The target is the bacteriocin immunity protein from Secundilactobacillus kimchicus.

Target sequence: MEVTKEQLNQLVDKAVEEKLSAMVDKPKRPREWTKLSQEIENHLSHFGNPDAYQLKNSINTILRIKLHVRNVYQINSSNINEARKIVQGLLNTI

Starting binder sequence: SEEEMEAAITDEVRSLGARYGKIDALKAFRVVIKDMINKGLLTARITMLLVRIVLDTMDVLEEEGGDDGDDEEGVKKAAKELEVKVKEVVKKNN

This is the structural model for those sequences.
Amino acid sequence: MEVTKEQLNQLVDKAVEEKLSAMVDKPKRPREWTKLSQEIENHLSHFGNPDAYQLKNSINTILRIKLHVRNVYQINSSNINEARKIVQGLLNTI
Amino acid sequence: SEEEMEAAITDEVRSLGARYGKIDALKAFRVVIKDMINKGLLTARITMLLVRIVLDTMDVLEEEGGDDGDDEEGVKKAAKELEVKVKEVVKKNN
């Protein structure tokens, strides 16, 4: 019936923690991709949204296609150097 | 309207997920929503509506294979941006 602030906080925490647990069970974001992704976002930040968002998604898609990976989380120590070259070329054009 | 709120929050969460990663965006949501609950700024109905919208958006981001995040700095930045948007949208829906 009436929900206290404590009860509402608990419901939110439960819902969020269940979702977080499901997401964390997947392979973690490689350190190499995390650094590269942040550098891309920093470079794109001056465009503002939605342009920055759209450009980031486009870069992610190009990386997946050119590196023959299904997910940018497959960008790791084995292909990071090639990924950085692709990103540098793309950022120089925009 | 609730439809306008859903569209606005979905767009914002998708933008934050692309820039900071979906885990960081979800953690940022938890920070913002709990703070607003504690300040008495949300009814139980609006809170659970926001939770549903954000969890549904996380499912979409997960299927798209985007970045996860998992970076304290990303959470803080995402929370700052999300707080502004959520307060704006909730105010308009009142």

All structures and binding effects described here came from computation, and none was measured.

## Variant 1: Ile33 and Gly66

Mutating the binder's Ile33 to Ala and Gly66 to Phe was predicted to benefit binding relative to the starting design. In helix 2, Ile33 had only grazed the target's Val12, whereas Ala33 packed against it, perhaps because a smaller side chain let the helices settle together. In the loop after helix 3, Gly66 had brushed target Tyr73, while the new ring rested on target Asn57. Neither mutation could be credited alone, and both were carried forward.

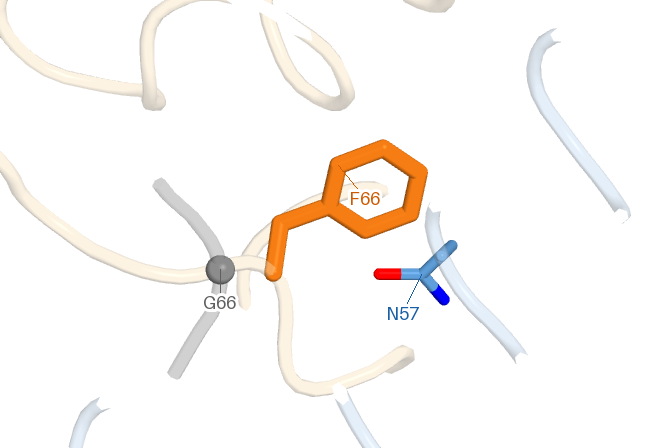
Gly66 to Phe beside target Asn57, with the old side chain gray, the new one orange and target residues blue, as in all close-ups. The close-ups each come from a single predicted structure, whose polar contacts are dashed; some don't hold up in repeat predictions, and the text doesn't count them.

## Variant 2: Asp67

With Asp67 to Ser, predicted binding came out much stronger than for the best design so far. This loop aspartate had formed a salt bridge with the target's Arg64 and a hydrogen bond to the backbone of its Val72. The pose shifted, and serine hydrogen-bonded to target Glu41 and packed on target Tyr53, while binder Glu62 gained a salt bridge with target Arg29. A neutral hydroxyl probably suited a site beside Glu41 that would repel a carboxylate. Ser67 was kept.

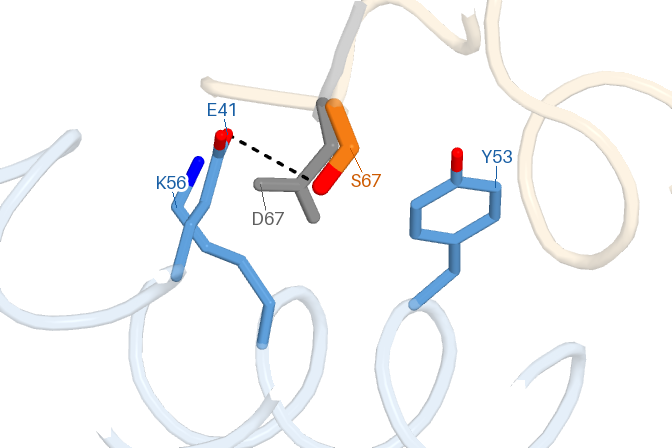
Asp67 to Ser with target Glu41, Tyr53 and Lys56, the old binder laid onto the new pose.

## Variant 3: Lys27, Asn38 and Glu62

Compared with the best design so far, the binder carrying Lys27 to Leu, Asn38 to Glu and Glu62 to Phe showed a large loss of predicted affinity. In helix 2, Leu27 hardly reached the target's Leu20, on which lysine had packed, and Glu38 lost the hydrogen bond to target Asn9. In helix 3, Phe62 lay against target Lys26 and Tyr73 but gave up the Arg29 salt bridge and Tyr73 hydrogen bond. Any of these losses could have contributed.

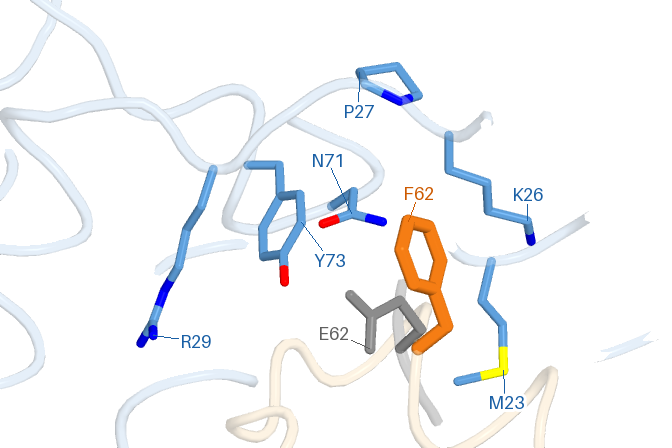
Glu62 to Phe among target residues including Lys26, Arg29 and Tyr73.

## Variant 4: Ala18

Under Ala18 to Glu, predicted affinity went down from the best design so far. In helix 1, alanine had lightly touched the target's Pro50, Tyr53, Gln54 and Asn57. Glu18 made a hydrogen bond involving backbone with Asn57, but the binder's loop lost its bonds from Gly65 to target Lys56 and from Ser67 to target Glu41. In this setting, the longer side chain may have unsettled the loop.

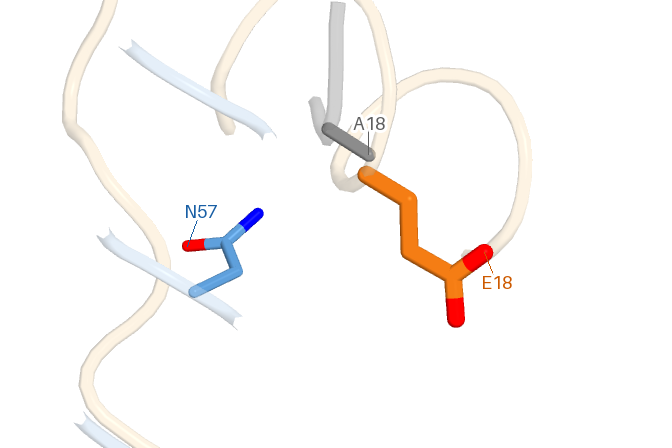
Ala18 to Glu beside target Asn57.

## Variant 5: Ala18 and Asp59

Under Ala18 to Glu together with Asp59 to Ser, the modelled interface became weaker than in the best design so far. Glu18 now packed on the target's Gln54. In helix 3, Ser59 replaced a salt bridge to target Lys19 with a hydrogen bond, and the same loop bonds disappeared. Since Glu18 alone had also fallen short, the serine's share was unclear.

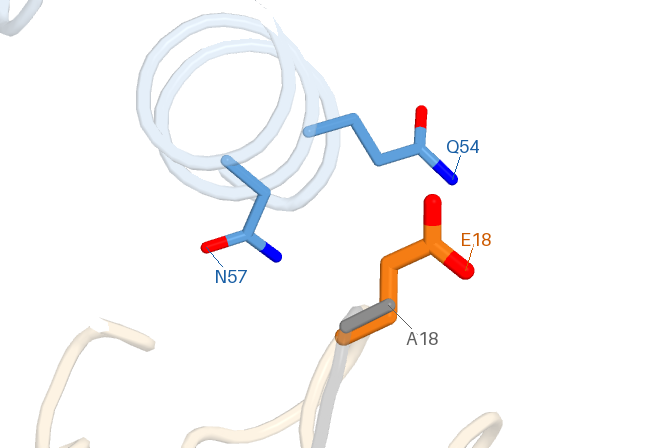
Ala18 to Glu with target Gln54 and Asn57.

## Variant 6: Ala18, Thr47 and Met58

Combining Ala18 to Glu, Thr47 to Val and Met58 to Ile was likely beneficial for binding, relative to the best design so far. Glu18 packed on the target's Gln54, and the loop bonds survived. In helix 3, Val47 kept threonine's contact with target Leu8, and Ile58 kept methionine's contacts with target Lys19 and Met23. Binder Phe29 also gained packing on target Val16.

Because Glu18 alone had been unfavorable, the helix 3 pair apparently made the difference. Valine removed a hydroxyl from beside a leucine, and isoleucine is less flexible than methionine, but their effects were not separated. All three mutations were carried forward.

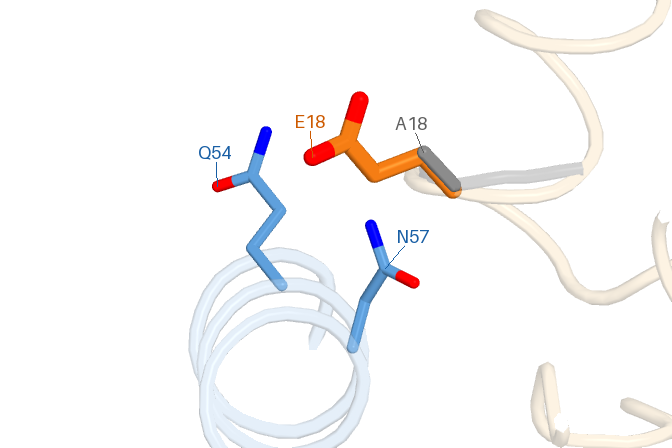
Ala18 to Glu next to target Gln54 and Asn57.

## Variant 7: Glu64 and Asp68

With Glu64 to Arg and Asp68 to Glu, computed binding came out much weaker than for the best design so far. At the end of helix 3, the new arginine kept glutamate's packing and backbone hydrogen bond with the target's Arg64, but brought like charges together. Loop residue 68 retained its salt bridge to target Arg29. Repulsion was a plausible cause, and the Gly65–Lys56 and Ser67–Glu41 bonds to the target also vanished.

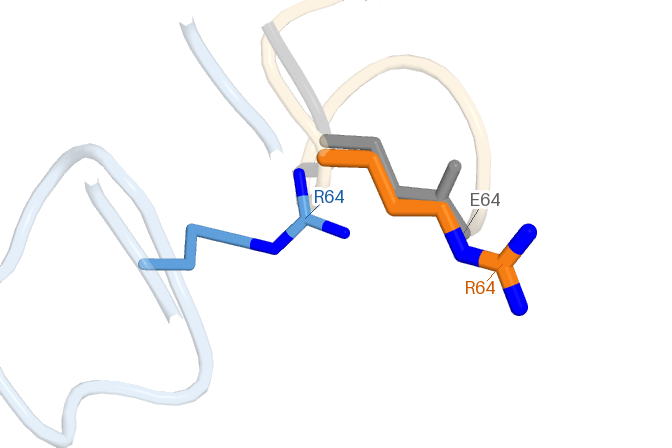
Binder Glu64 to Arg beside target Arg64.

## Variant 8: Glu18 and Val60

Against the best design so far, the binder carrying Glu18 to Ala and Val60 to Ala showed a large drop in predicted affinity. Ala18 gave up the packing on the target's Gln54, while position 60, in helix 3, had no stable target contact before or after. Alanine at 18 had served earlier designs, so the contacts explained little. Trimming Val60 may have affected the binder's own fold.

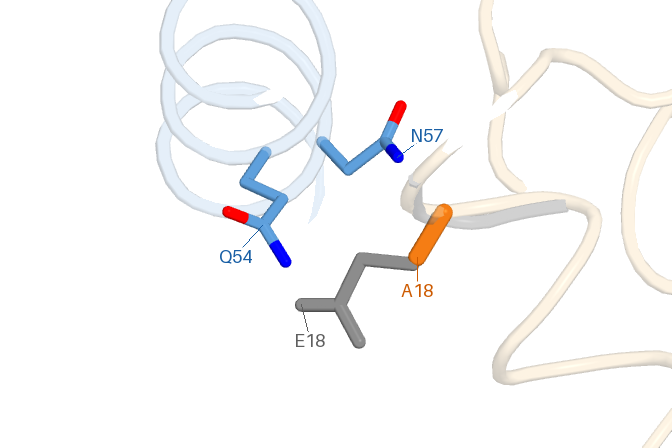
Glu18 to Ala with target Gln54 and Asn57.

## Variant 9: Asp59 and Glu64

Under Asp59 to Glu and Glu64 to Tyr, predicted affinity fell far below that of the best design so far. Glu59 still paired with the target's Lys19, and Tyr64 kept the packing and backbone bond with target Arg64. However, the Gly65–Lys56 and Ser67–Glu41 bonds were lost again. Tyrosine is uncharged, so losing the acid near Arg64, rather than repulsion alone, could have mattered both here and in variant 7.

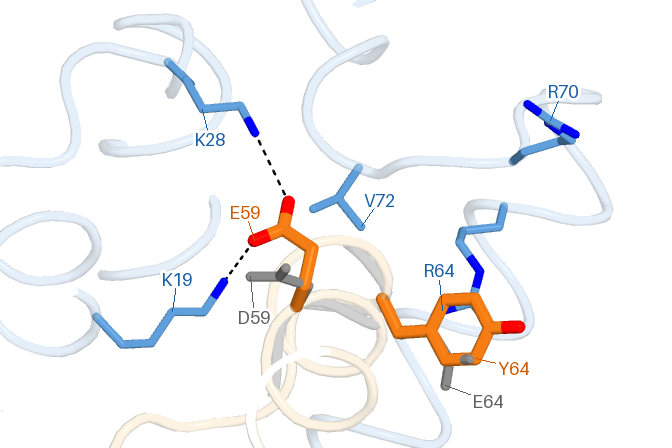
Glu64 to Tyr and Asp59 to Glu among target residues including Arg64 and Lys19.

## Variant 10: Lys34

Under Lys34 to Ser, the interface was predicted to become much weaker than in the best design so far. From helix 2, lysine had packed along the target's Asn9 and Asp13 and formed a salt bridge with Asp13. Serine offered only a hydrogen bond to Asn9. This single mutation suggested that the site needed lysine's reach, its positive charge or both.

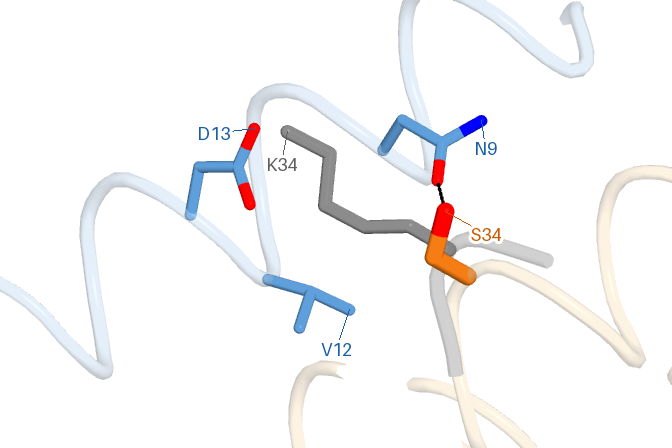
Lys34 to Ser with target Asn9, Val12 and Asp13.

## Variant 11: Leu26 and Leu55

Leu26 to Val with Leu55 to Phe was likely very detrimental to binding, relative to the best design so far. In helix 2, Val26 stayed on the target's Val16 and Leu20 but traded Lys19 for Met23. In helix 3, Phe55 added target Val16 to leucine's contacts with Ala15 and Lys19. Meanwhile, binder Ile23, Phe29 and Met48 lost packing on target Val24, Val16 and Leu11, respectively. Shape probably mattered here, since both replacements were still hydrophobic.

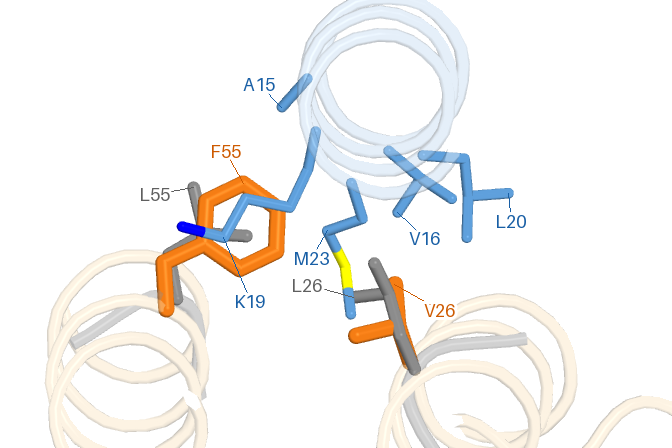
Leu26 to Val and Leu55 to Phe with target Ala15, Val16, Lys19, Leu20 and Met23.

## Variant 12: Leu55

With Leu55 to Glu, predicted binding came out far weaker than for the best design so far. Glutamate still lay against the target's Lys19 but formed no salt bridge with it, and the contact with target Ala15 was lost. A carboxylate was probably costly to bury where leucine had covered a methyl group and the hydrocarbon stem of a lysine.

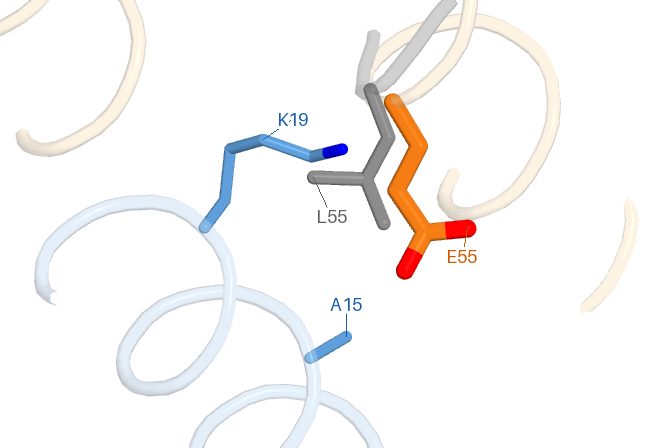
Leu55 to Glu with target Ala15 and Lys19.

## Variant 13: Glu18 and Met48

Compared with the best design so far, the binder carrying Glu18 to His and Met48 to Phe showed a large predicted loss of affinity. His18 kept the packing on the target's Gln54 and added hydrogen bonding to Asn57. In helix 3, Phe48 reached target Leu8 as well as Leu11. Yet binder Val51 left Leu11, and Gly65 lost its bond to target Lys56. The rings may have displaced their neighbors, though the contacts gave no clear explanation.

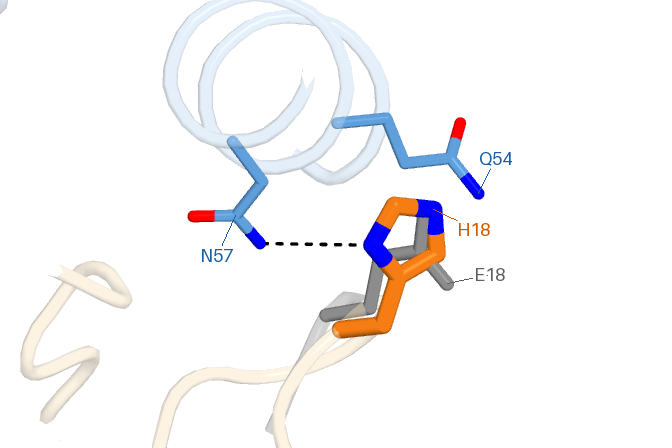
Glu18 to His with target Gln54 and Asn57.

## Variant 14: Phe66 and Ser67

Under Phe66 to Glu and Ser67 to Asp, computed affinity went down sharply from the best design so far. The pose shifted, and Glu66 paired with the target's Arg29 instead of packing on Asn57. Asp67 found no lasting partner, forfeiting serine's contacts with target Glu41 and Tyr53. This agreed with variant 2 in disfavoring aspartate at 67, although losing the ring could also have contributed.

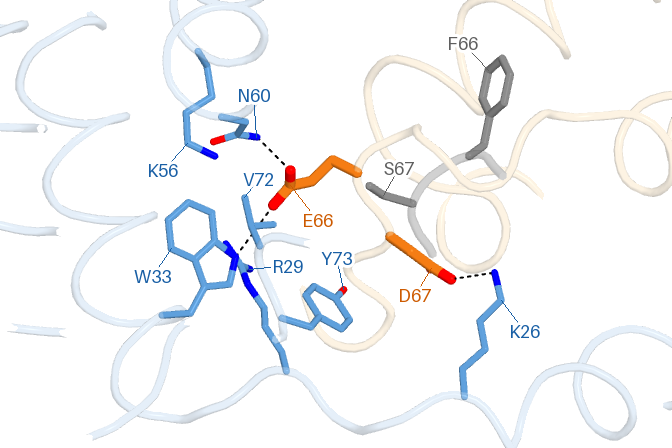
Ser67 to Asp and Phe66 to Glu among target residues including Arg29, Lys56 and Tyr73, the old binder laid onto the new pose.

## Variant 15: Glu62 and Gly65

Under Glu62 to Leu and Gly65 to Phe, the modelled interface became far weaker than in the best design so far. Leu62 held no steady contact, abandoning the target's Arg29 and Tyr73. Gly65 had made backbone hydrogen bonds with target Lys56 and Asn60, whereas phenylalanine only skimmed Asn57 and Asn60. Glycine may have allowed a close backbone approach that a bulky residue could not.

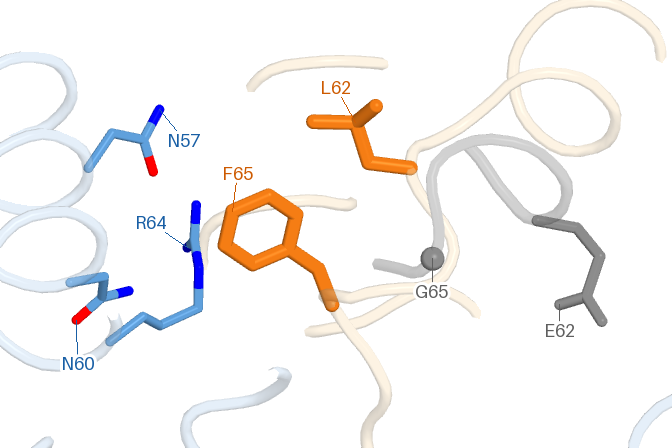
Gly65 to Phe and Glu62 to Leu with target Asn57, Asn60 and Arg64, the old binder laid onto the new pose.

## Variant 16: Glu18 and Glu62

Glu18 to Asp with Glu62 to Gln was expected to be detrimental to binding, relative to the best design so far. Asp18 exchanged packing on the target's Gln54 for hydrogen bonds to Gln54 and Asn57. Gln62 preserved the packing and hydrogen bond with target Tyr73 but lost the Arg29 salt bridge. The similar shapes of glutamine and glutamate pointed to a role for charge, though Asp18 could have shared responsibility.

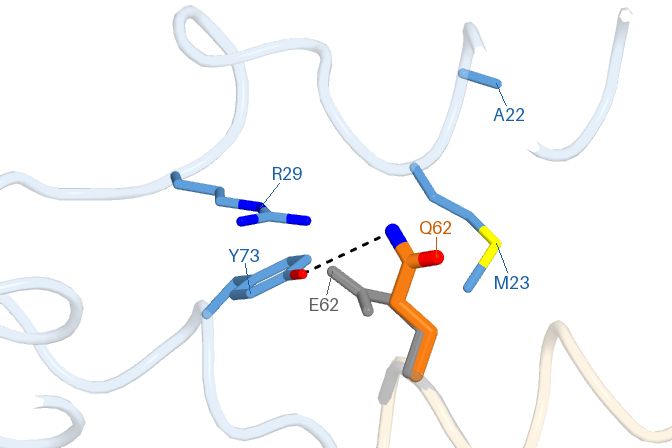
Glu62 to Gln with target Ala22, Met23, Arg29 and Tyr73.

## Variant 17: Ile37, Leu55 and Glu64

With Ile37 to Leu, Leu55 to Phe and Glu64 to Arg, predicted binding came out much weaker than for the best design so far. In helix 2, Leu37 kept the target's Leu8 but lost Lys5. Phe55 again reached target Val16, while the new arginine sat near the like-charged target Arg64 and lost its backbone bond there. Both of those mutations had appeared in unfavorable variants, leaving the effect of Leu37 uncertain.

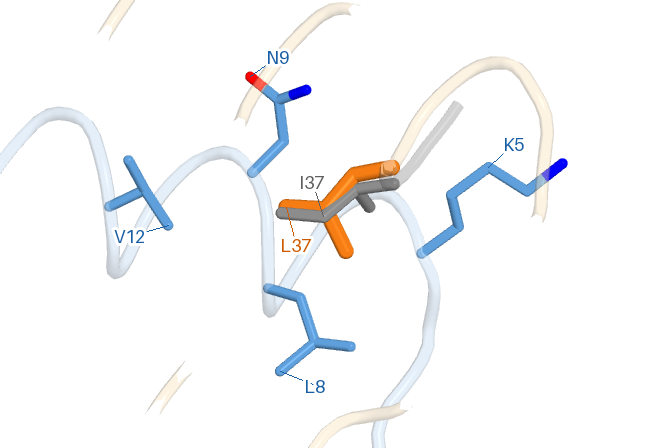
Ile37 to Leu with target Lys5, Leu8, Asn9 and Val12.

## Variant 18: Lys34, Ile58 and Asp59

Against the best design so far, the binder carrying Lys34 to Ala, Ile58 to Asp and Asp59 to Glu showed a severe loss of predicted affinity. Its placement was too uncertain to assign new contacts. Alanine could not have kept the salt bridge to the target's Asp13, and Asp58 put a charge where isoleucine had packed on target Lys19 and Met23. Either seemed more disruptive than lengthening the acid that had paired with Lys19.

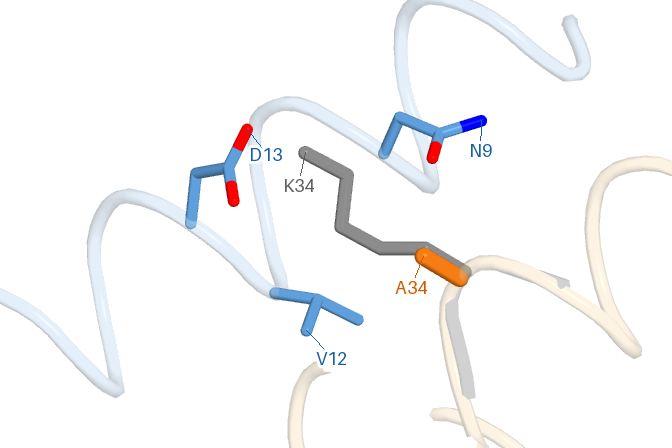
Lys34 to Ala with target Asn9, Val12 and Asp13, the variant laid onto the earlier design's pose.

## Variant 19: Asp59 and Glu62

Under Asp59 to Asn and Glu62 to Asp, predicted affinity went down from the best design so far. Neutral Asn59 lost the salt bridge to the target's Lys19 and scarcely touched it. Asp62 kept its hydrogen bond to target Tyr73 and packed on Met23, but no longer paired with Arg29. Position 62 seemed to need length as well as charge, though the two mutations were not tested apart.

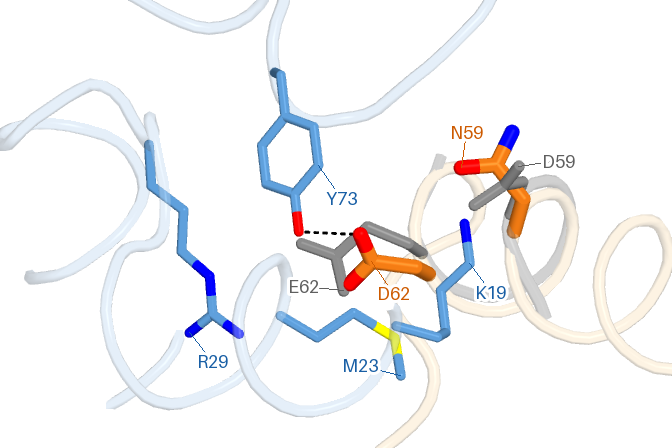
Glu62 to Asp and Asp59 to Asn with target Lys19, Met23, Arg29 and Tyr73.

## What the predictions favored

The best design overall was variant 6, with a confidently modelled interface and much stronger predicted binding than the start. It carried Ala18 to Glu, Ile33 to Ala, Thr47 to Val, Met58 to Ile, Gly66 to Phe and Asp67 to Ser.

Final binder sequence: SEEEMEAAITDEVRSLGERYGKIDALKAFRVVAKDMINKGLLTARIVMLLVRIVLDTIDVLEEEGFSDGDDEEGVKKAAKELEVKVKEVVKKNN

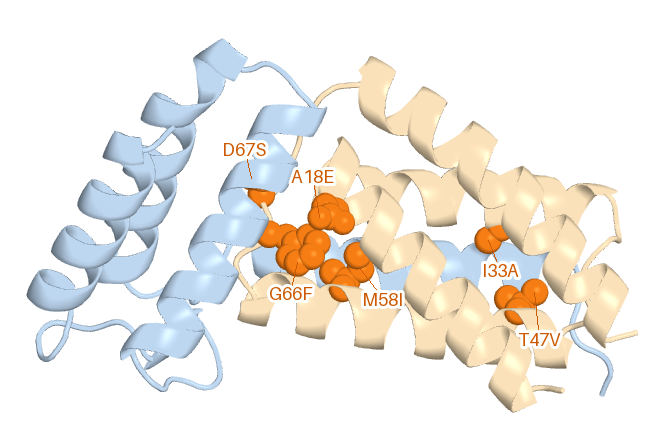
The final complex, with the target pale blue, the binder pale orange and side chains that differ from the start as orange spheres.

The predictions favored closely fitted hydrophobic side chains along the target's stretch from Leu8 to Val24, supplied by binder Leu26, Ala33, Ile37, Val47, Met48, Leu55 and Ile58. Variants that put aromatic rings at 48 or 55, or acids at 55 or 58, all fared poorly.

Around this core, they favored charges with enough reach: binder Lys34 for target Asp13, Asp59 for Lys19, and Glu62 for Arg29 and Tyr73, with Glu64 near target Arg64. In the binder's loop, they favored Gly65 for backbone bonding, Phe66 against target Asn57, and small, neutral Ser67 beside target Glu41. Glu18 was favored only in the company of Val47 and Ile58.

The clearest preferences, each isolated by a single mutation, were for Lys34, Leu55 and Ser67, while the rest leaned mostly on combinations. The changes to avoid, by these predictions, were shortening or neutralizing the salt-bridge partners, burying acids in the hydrophobic face, placing arginine at 64 or aspartate at 67, and adding bulk at the expense of neighboring contacts.